User: The target is a GNAT family acetyltransferase from Alphaproteobacteria.

Target sequence: MHQVHYRPYAKADEDAVIAHILAIQQGEFAVPVTAEDQPDLRAVADVYQSGTGGFWVAEMEGRIVGTIGLIGFGNGEGALRKMFVAAEARGQGHGVAARLLDMLIDHARTVGITGITLGTIERLHAARRFYAKNGFFEIAPEDLPDGFPRMPVDTHFYRLELA

Starting minibinder: MEKFREKLEKYFPEELVEEMVEHMKFVVKYVKKYRKEKKKDNGETAKLIFTSFLEKAQMHMIAIMSDDDVTDEQSKKYHELFSKEKKEELK

Predicted structure:
Amino acid sequence: MHQVHYRPYAKADEDAVIAHILAIQQGEFAVPVTAEDQPDLRAVADVYQSGTGGFWVAEMEGRIVGTIGLIGFGNGEGALRKMFVAAEARGQGHGVAARLLDMLIDHARTVGITGITLGTIERLHAARRFYAKNGFFEIAPEDLPDGFPRMPVDTHFYRLELA
Amino acid sequence: MEKFREKLEKYFPEELVEEMVEHMKFVVKYVKKYRKEKKKDNGETAKLIFTSFLEKAQMHMIAIMSDDDVTDEQSKKYHELFSKEKKEELK
């Protein structure tokens, strides 16, 4: 069993995080998007680690195996983005996705975020169940918090309310 | 796709197999849509849609591997089968 280390993203991680995400996008999913198509990956401090947001990495044997990001968009609201976990880190023995989510939620409570919202696609039932297990509930699009950074493919939305 | 389902059934319960097959169908559908749409407006619309889609598809894959007691060995096997079928569906 390999130990996984979790920590905030640092600028020195930029190339490794880009490579990690592109390996999933280009390799696993066979869609040849580039880093240029995703300029937020070269501006992680400004996009995610500003204000109340954050960005975290999971590291196994010196390699990035997981990411998660939080965009703070005002009024105590955060958007969950950029959850990417490498295939070798997915089985039940690692728990990387749940641990990354816990870090994001813990940070959100610390900085005074009162709600975390995410979008997903209809028919991705397992993703919806994963978030329900973690206390998220479905909200209608008309109930999205003002300023939520909505992505083009999102058809369904989930929200975790924090005290 | 039927052979993919049959191979998965050797390692996973029916409910997970259905979600895995649905995941493959969505991936194939969106990759083919990307290839078609990339030819429009220098691919700008495709880039936006598909960076968005890949994030959501990754969350679904993670959830499949996390939602039931999937062992590390089963996860490896799933990813081998997924990679092979993806190549067949997208060649």
């Amino acid at each position: 069993m390999h130990q996984v280390h979790y920590r905030p993203y640092a600028k020195a991680d930029e190339d490794a995080v880009i490579a990690h995400i592109l390996a999933i996008q280009q390799g696993e999913f066979a869609v040849p998007v580039t880093a240029e198509d995703q300029p937020d990956l070269r501006a992680v401090a400004d996009v995610y680690q500003s204000g109340t947001g954050g960005f975290w990495v999971a590291e196994m044997e010196g390699r990035i195996v997981g990411t998660i990001g939080l965009i703070g968009f005002g009024n105590g609201e955060g958007a969950l983005r950029k959850m990417f976990v490498a295939a070798e880190a997915r089985g039940q023995g690692h728990g990387v996705a749940a641990r990354l989510l816990d870090m994001l939620i813990d940070h959100a409570r610390t900085v005074g975020i009162t709600g975390i919202t995410l979008g997903t696609i209809e028919r991705l039932h397992a993703a919806r169940r994963f978030y329900a297990k973690n206390g998220f509930f479905e909200i209608a699009p008309e109930d999205l918090p003002d300023g939520f950074p909505r992505m083009p493919v999102d058809t369904h939305f989930y929200r975790l309310e924090l005290a | 796709m039927e052979k993919f389902r049959e191979k998965l059934e050797k390692y996973f319960p029916e409910e997970l197999v259905e979600e895995m097959v649905e995941h493959m169908k969505f991936v194939v559908k969106y990759v083919k849509k990307y290839r078609k749409e990339k030819k429009k407006d220098n691919g700008e619309t495709a880039k936006l849609i598909f960076t968005s889609f890949l994030e959501k598809a990754q969350m679904h894959m993670i959830a499949i591997m996390s939602d039931d007691d999937v062992t590390d060995e089963q996860s490896k096997k799933y990813h081998e089968l997924f990679s092979k079928e993806k190549k067949e569906e997208l060649k």

All structures and outcomes here come from computed predictions, not from measurements.

What does E19D do to the binder?

Model: Predicted affinity increases. In helix 2, the shorter Asp19 keeps the salt bridge to target Arg129 and also rests against target Ala126, while binder Glu22 gains hydrogen bonds to target His125. The shorter acid may let this helix settle closer. E19D is carried forward.

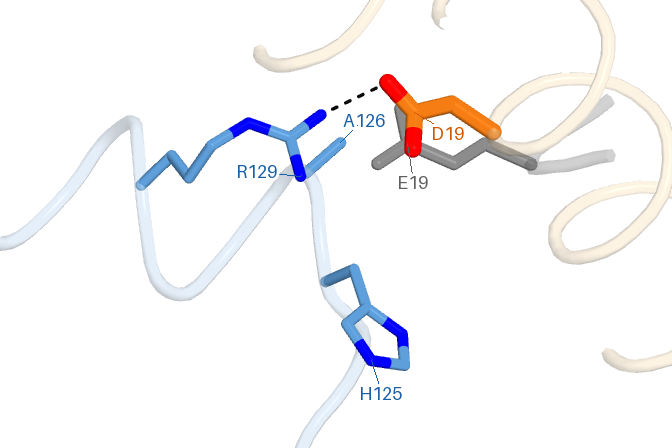
E19D is shown with the old side chain in gray, the new one in orange, and target His125, Ala126 and Arg129 in blue. Here and below, any dashes link polar atoms that lie close in one sampled model; the text counts only contacts that most of the models share.

User: What about adding E55K/A63I?

Model: Predicted binding is much weaker, so both helix 3 mutations are dropped. Binder Glu55 forms salt bridges with target Arg81 and Lys82, whereas lysine puts a positive charge beside that same Lys82. Binder Ile63 keeps alanine's contacts and adds target Ala127. Charge reversal is the likelier cause, though it is not tested alone.

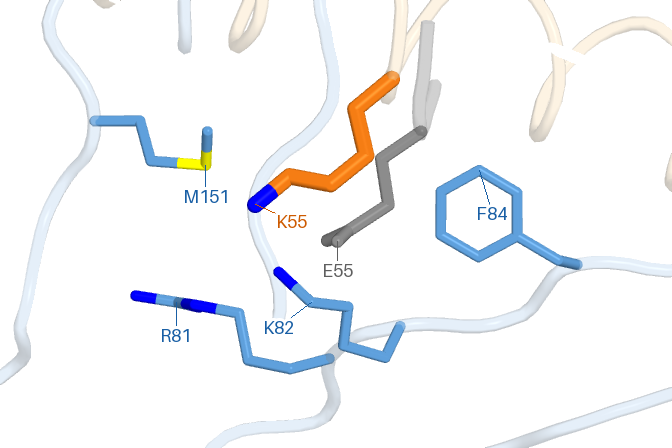
E55K is shown with target Arg81, Lys82, Phe84 and Met151.

User: How does K29H/K56F fare?

Model: Predicted affinity is about the same, and neither is kept. In helix 2, His29 loses lysine's salt bridge to target Glu122. In helix 3, Phe56 gives up a salt bridge to target Asp154 but reaches target Leu124, Ala127 and Tyr131. The new nonpolar contacts may offset the lost charge pairs.

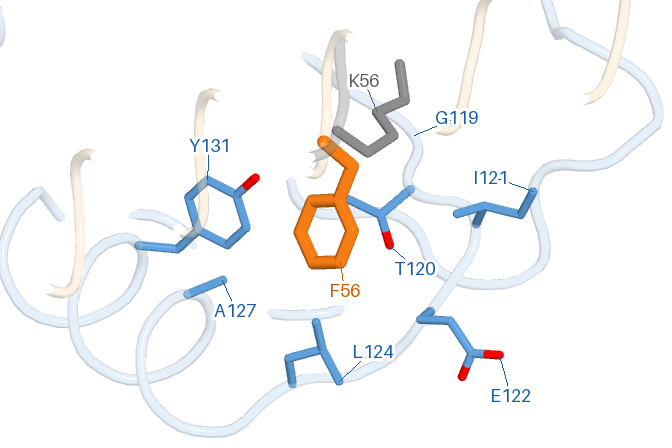
K56F is shown with target Gly119, Thr120, Ile121, Glu122, Leu124, Ala127 and Tyr131.

User: And M61R?

Model: Predicted binding hardly changes. Binder Met61, in helix 3, lies against target Arg90. Arginine there pairs with target Glu28 but also sits near the positive Arg90, so attraction and repulsion may cancel. The methionine stays.

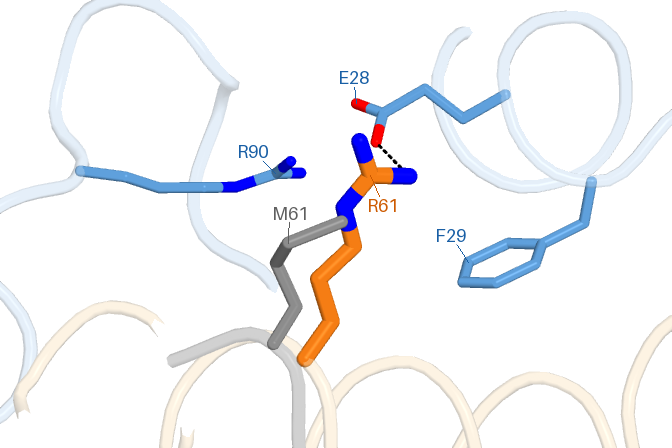
M61R is shown with target Glu28, Phe29 and Arg90.

User: What happens with H60E/K76L?

Model: Predicted binding is stronger. In helix 3, Glu60 keeps histidine's contacts with target Leu124 and Ala126 and hydrogen-bonds to the backbone of target Ala127. In helix 4, Leu76 lies against target Ala87 and Glu88, where lysine has no stable contact. Either mutation could be responsible, and both join E19D in the best design so far.

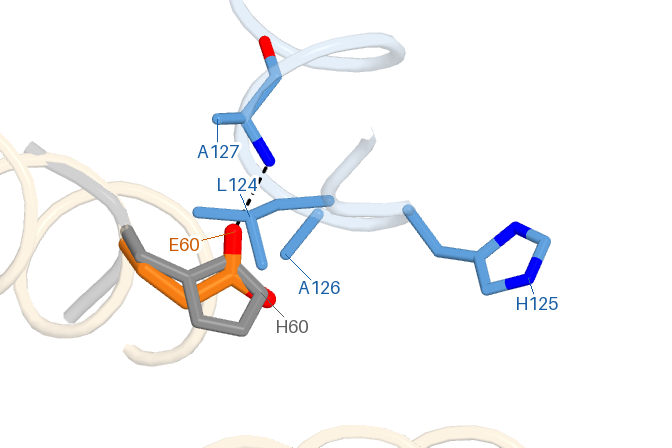
H60E is shown with target Leu124, His125, Ala126 and Ala127.

User: What does L48D do?

Model: It leaves predicted affinity essentially unchanged and is not kept. Binder Leu48, in helix 3, rests on target Pro152, which aspartate only grazes. That nonpolar contact appears to contribute little, or a new salt bridge from binder Glu22 to target Arg123 makes up for it.

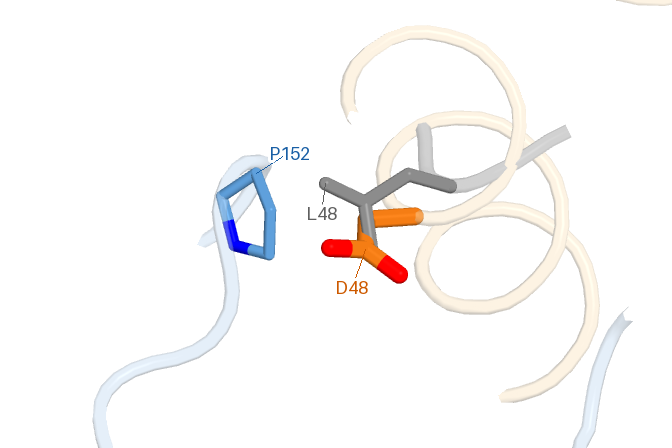
L48D is shown with target Pro152.

User: How about Y30I/A63L/S75D?

Model: Predicted affinity decreases sharply, and the design is discarded. Beforehand, binder Tyr30 in helix 2 brushes target Glu122, binder Ala63 sits against target Ala126, Ala127 and Phe130, and binder Ser75 in helix 4 hydrogen-bonds to the backbone of target Ala87. Afterward, the binder cannot be placed reliably, so there are no new contacts to interpret. Crowding by leucine is one possibility.

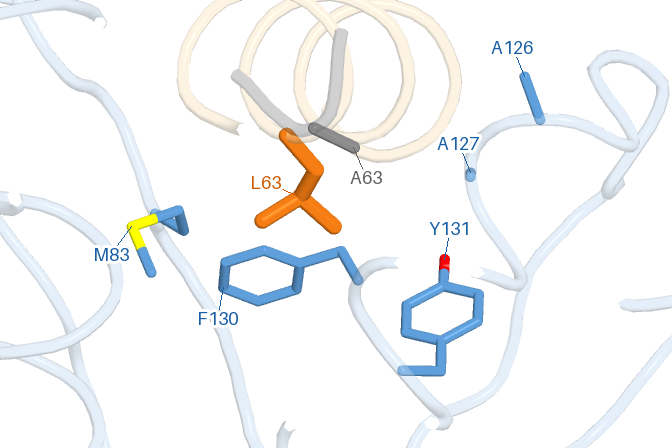
A63L is shown with target Met83, Ala126, Ala127, Phe130 and Tyr131.

User: And S52M?

Model: Predicted binding is weaker, so serine stays. Binder Ser52, in helix 3, fits against target Met151 and Val153. Methionine adds target Pro152, but binder Leu48 loses that proline and binder Glu55 loses target Met151. The larger side chain may push its neighbors off this loop.

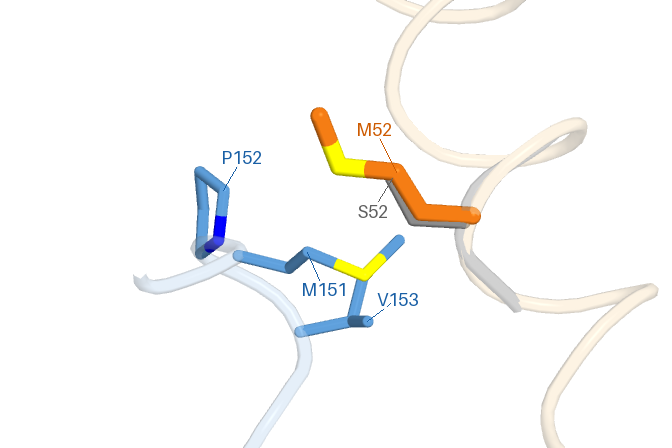
S52M is shown with target Met151, Pro152 and Val153.

User: What comes of E15S/L54Q/D67Y?

Model: Predicted affinity decreases, and none is kept. Binder Leu54, in helix 3, contacts target Gln25, Phe29, Val31 and Val33. Glutamine retains only Gln25, with a hydrogen bond. On the binder's helix 2, Ser15 loses a faint contact with target Arg129, which Tyr67 now meets from a binder loop. Abandoning the hydrophobic patch is a plausible cause, but the three effects cannot be separated.

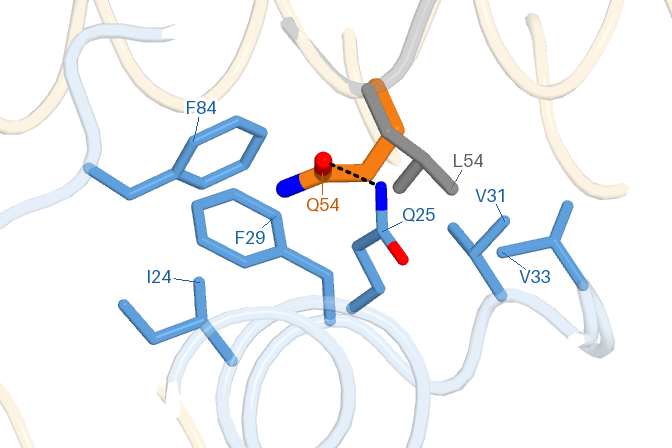
L54Q is shown with target Ile24, Gln25, Phe29, Val31, Val33 and Phe84.

User: What about F53Y/Q58S/E60Y?

Model: Predicted affinity increases with these helix 3 mutations. Binder Phe53 touches target Ile121, whereas tyrosine lies against target Phe29 and Val31 and hydrogen-bonds to the Phe29 backbone. Binder Ser58 loses target Ile24, keeps Phe84 and bonds to the Met83 backbone. Binder Tyr60 gives up glutamate's backbone bond and covers target Ile121 and Leu124.

The two rings may suit these nonpolar patches, though no single mutation can take the credit. All three enter the best design so far.

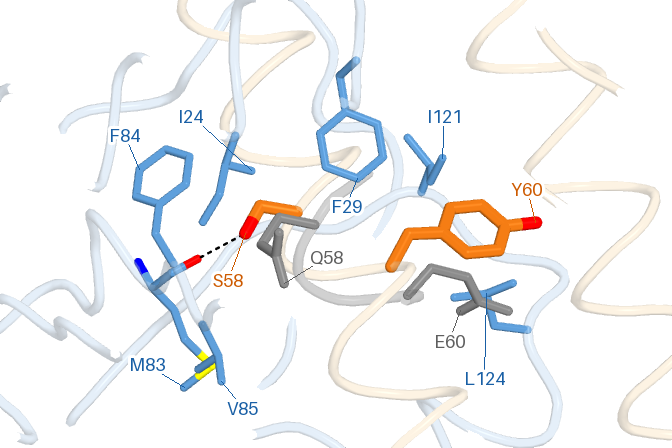
Q58S/E60Y is shown with target Ile24, Phe29, Met83, Phe84, Val85, Ile121 and Leu124.

User: How does S52N fare on that design?

Model: It gives weaker predicted binding and is dropped. Binder Ser52 now touches target Met151, Pro152 and Val153, and asparagine loses the proline. Since both a polar and a nonpolar replacement do worse, small size seems to matter here.

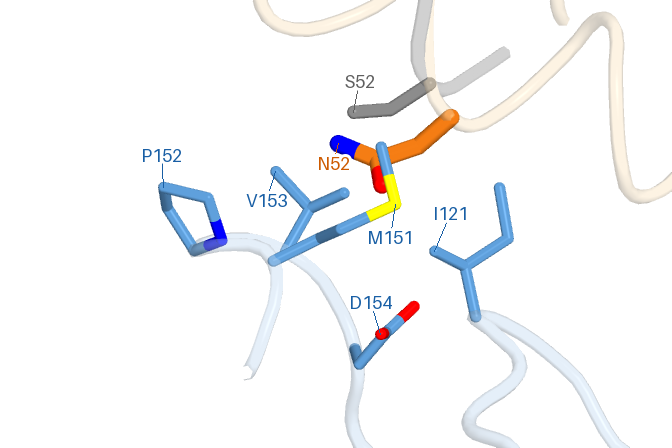
S52N is shown with target Ile121, Met151, Pro152, Val153 and Asp154.

User: And Y53I/Y60E/H79K?

Model: Predicted binding is far weaker, so the best design so far stands. Binder Ile53 touches target Val153, losing tyrosine's hydrogen bond and its contacts with target Phe29 and Val31. Binder Glu60 trades target Ile121 for backbone bonds along target His125 to Ala127. In helix 4, Lys79 keeps target Ala87 but loses histidine's hydrogen bond to target Glu28. Any of these losses could contribute.

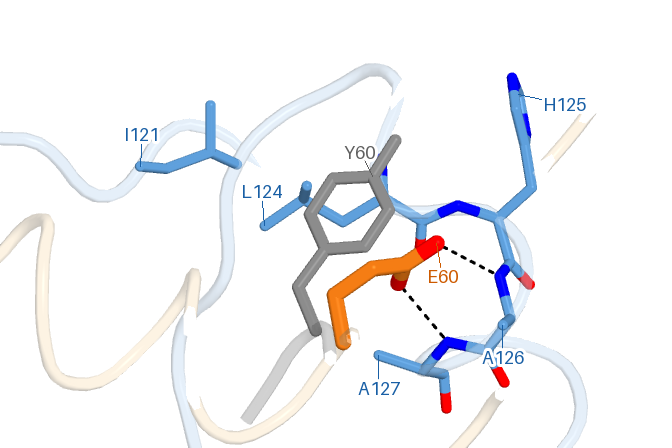
Y60E is shown with target Ile121, Leu124, His125, Ala126 and Ala127.

User: What does K56L/Y60E/D72N do?

Model: Predicted affinity stays roughly level, and the set is not adopted. Binder Leu56 loses the salt bridge to target Asp154 and touches target Thr120, Leu124 and Val153. Binder Glu60 again bonds to the target backbone. In helix 4, Asn72 keeps aspartate's backbone bonds to target Gly93 and His94 and adds another bond to that histidine. Unless its partners compensate here, Y60E alone probably does not explain the previous design's large drop.

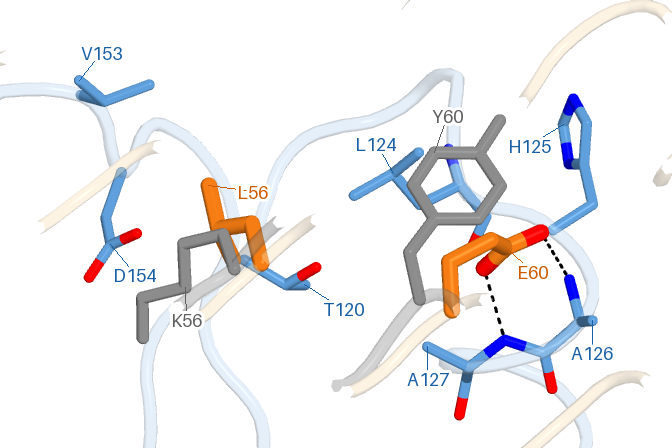
K56L/Y60E is shown with target Thr120, Leu124, His125, Ala126, Ala127, Val153 and Asp154.

User: How about F26V?

Model: There is little change in predicted binding. Both side chains reach target Ile121 from helix 2, which suggests that this contact does not need an aromatic ring. The binder keeps Phe26.

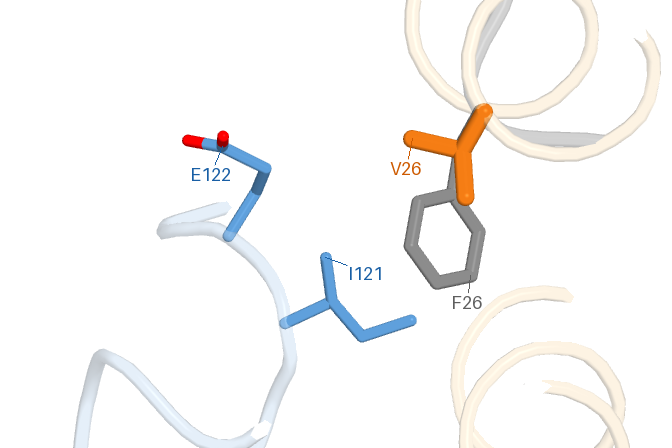
F26V is shown with target Ile121 and Glu122.

User: And E15F?

Model: Predicted affinity is similar, so glutamate stays. Binder Glu15 touches target His125 and forms a salt bridge with target Arg129. Phenylalanine lies against both, apparently an even exchange of charge pairing for surface contact.

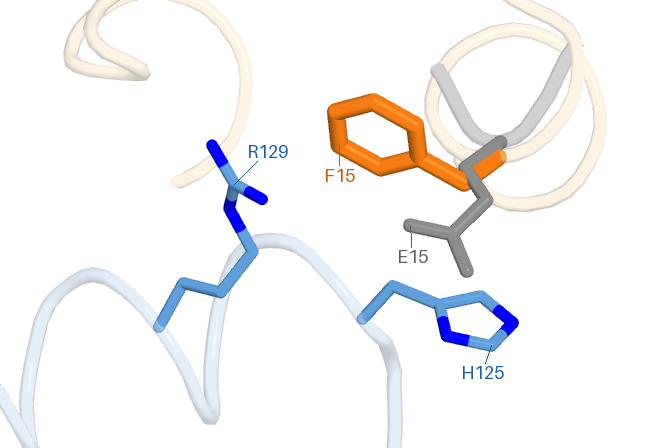
E15F is shown with target His125 and Arg129.

User: What happens with A57F?

Model: Predicted affinity decreases, and alanine is retained. Either residue contacts target Phe29 from helix 3, so the ring gains no new partner. Elsewhere, helix 2 contacts shift, with binder Tyr30 losing target Val153. The bulk may disturb a close fit, though the contacts do not settle this.

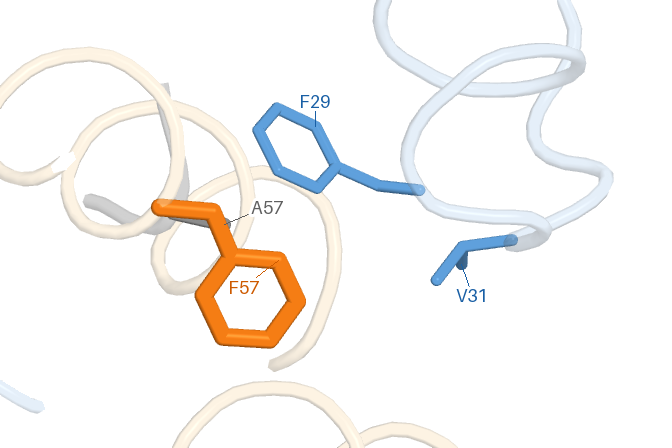
A57F is shown with target Phe29 and Val31.

User: What about K47S/S52N/H79K?

Model: Predicted binding becomes much weaker, and all three are dropped. In helix 3, Ser47 replaces lysine's salt bridge to target Asp37 with a hydrogen bond. As before, binder Asn52 loses target Pro152 and binder Lys79 loses target Glu28, so three separate parts of the interface give something up.

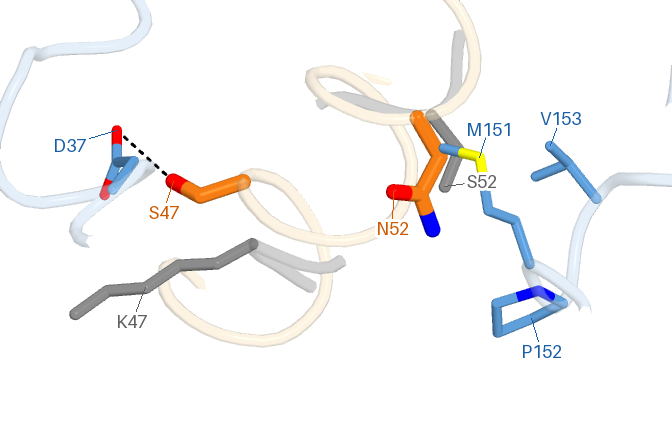
K47S/S52N is shown with target Asp37, Met151, Pro152 and Val153.

User: And S52N/H79K?

Model: Predicted binding is weaker than for the best design so far, so the pair is not kept. The same contacts with target Pro152 and Glu28 disappear, but the drop is smaller with binder Lys47 present, suggesting that its salt bridge matters. S52N is unfavorable by itself, so the cost of H79K remains unclear.

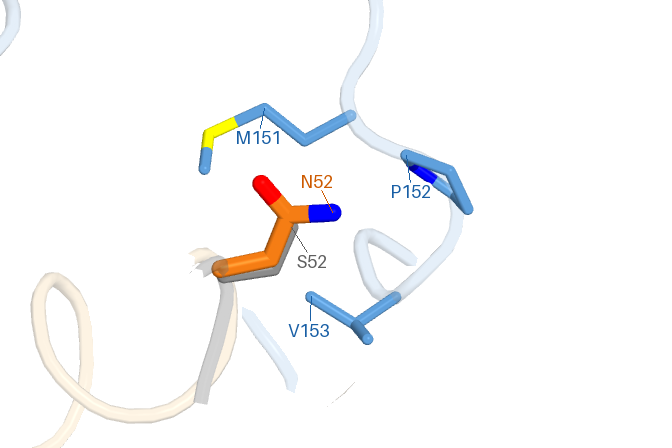
S52N is shown with target Met151, Pro152 and Val153.

User: Which design is best overall, and what does this target want from a binder?

Model: The best carries E19D/F53Y/Q58S/H60Y/K76L relative to the start. Its predicted binding is much stronger, and its interface is modelled with confidence.

Final sequence: MEKFREKLEKYFPEELVEDMVEHMKFVVKYVKKYRKEKKKDNGETAKLIFTSYLEKASMYMIAIMSDDDVTDEQSLKYHELFSKEKKEELK

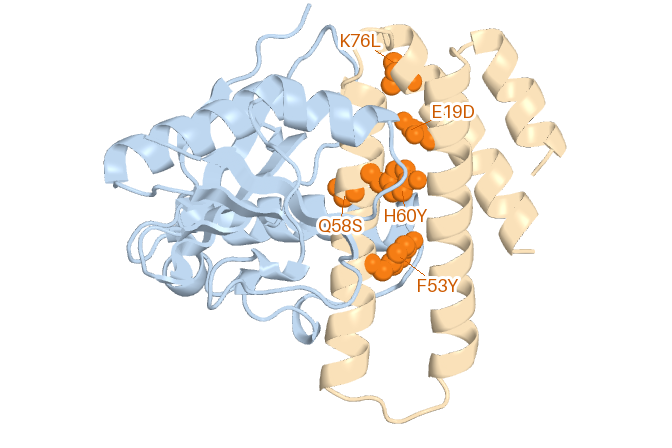
The whole final complex is shown with the target in pale blue, the binder in pale orange, and side chains that differ from the start as orange spheres.

The predictions favor an interface centered on binder helix 3, with complementary charges: Glu55 facing target Arg81 and Lys82, and Lys47 facing target Asp37. They favor hydrophobic Leu54 and aromatic Tyr53 against target Phe29 and Val31, with small residues at binder positions 52 and 57. Binder Ser58 bonds to the target backbone and Tyr60 covers target Ile121 and Leu124, though their benefit is seen only together with Tyr53.

On the flanking helices, the predictions favor a short acid at binder position 19 and possibly leucine at 76 and histidine at 79. Binder positions 15, 26, 48 and 61 tolerate the replacements tried, as does 56 in combination with other mutations.

The clearest things to avoid are larger side chains at binder positions 52 and 57 and loss of the positive charge at 47. A positive charge at 55, a polar residue at 54 and extra bulk at 63 also look unfavorable, though that evidence comes only from designs with several mutations.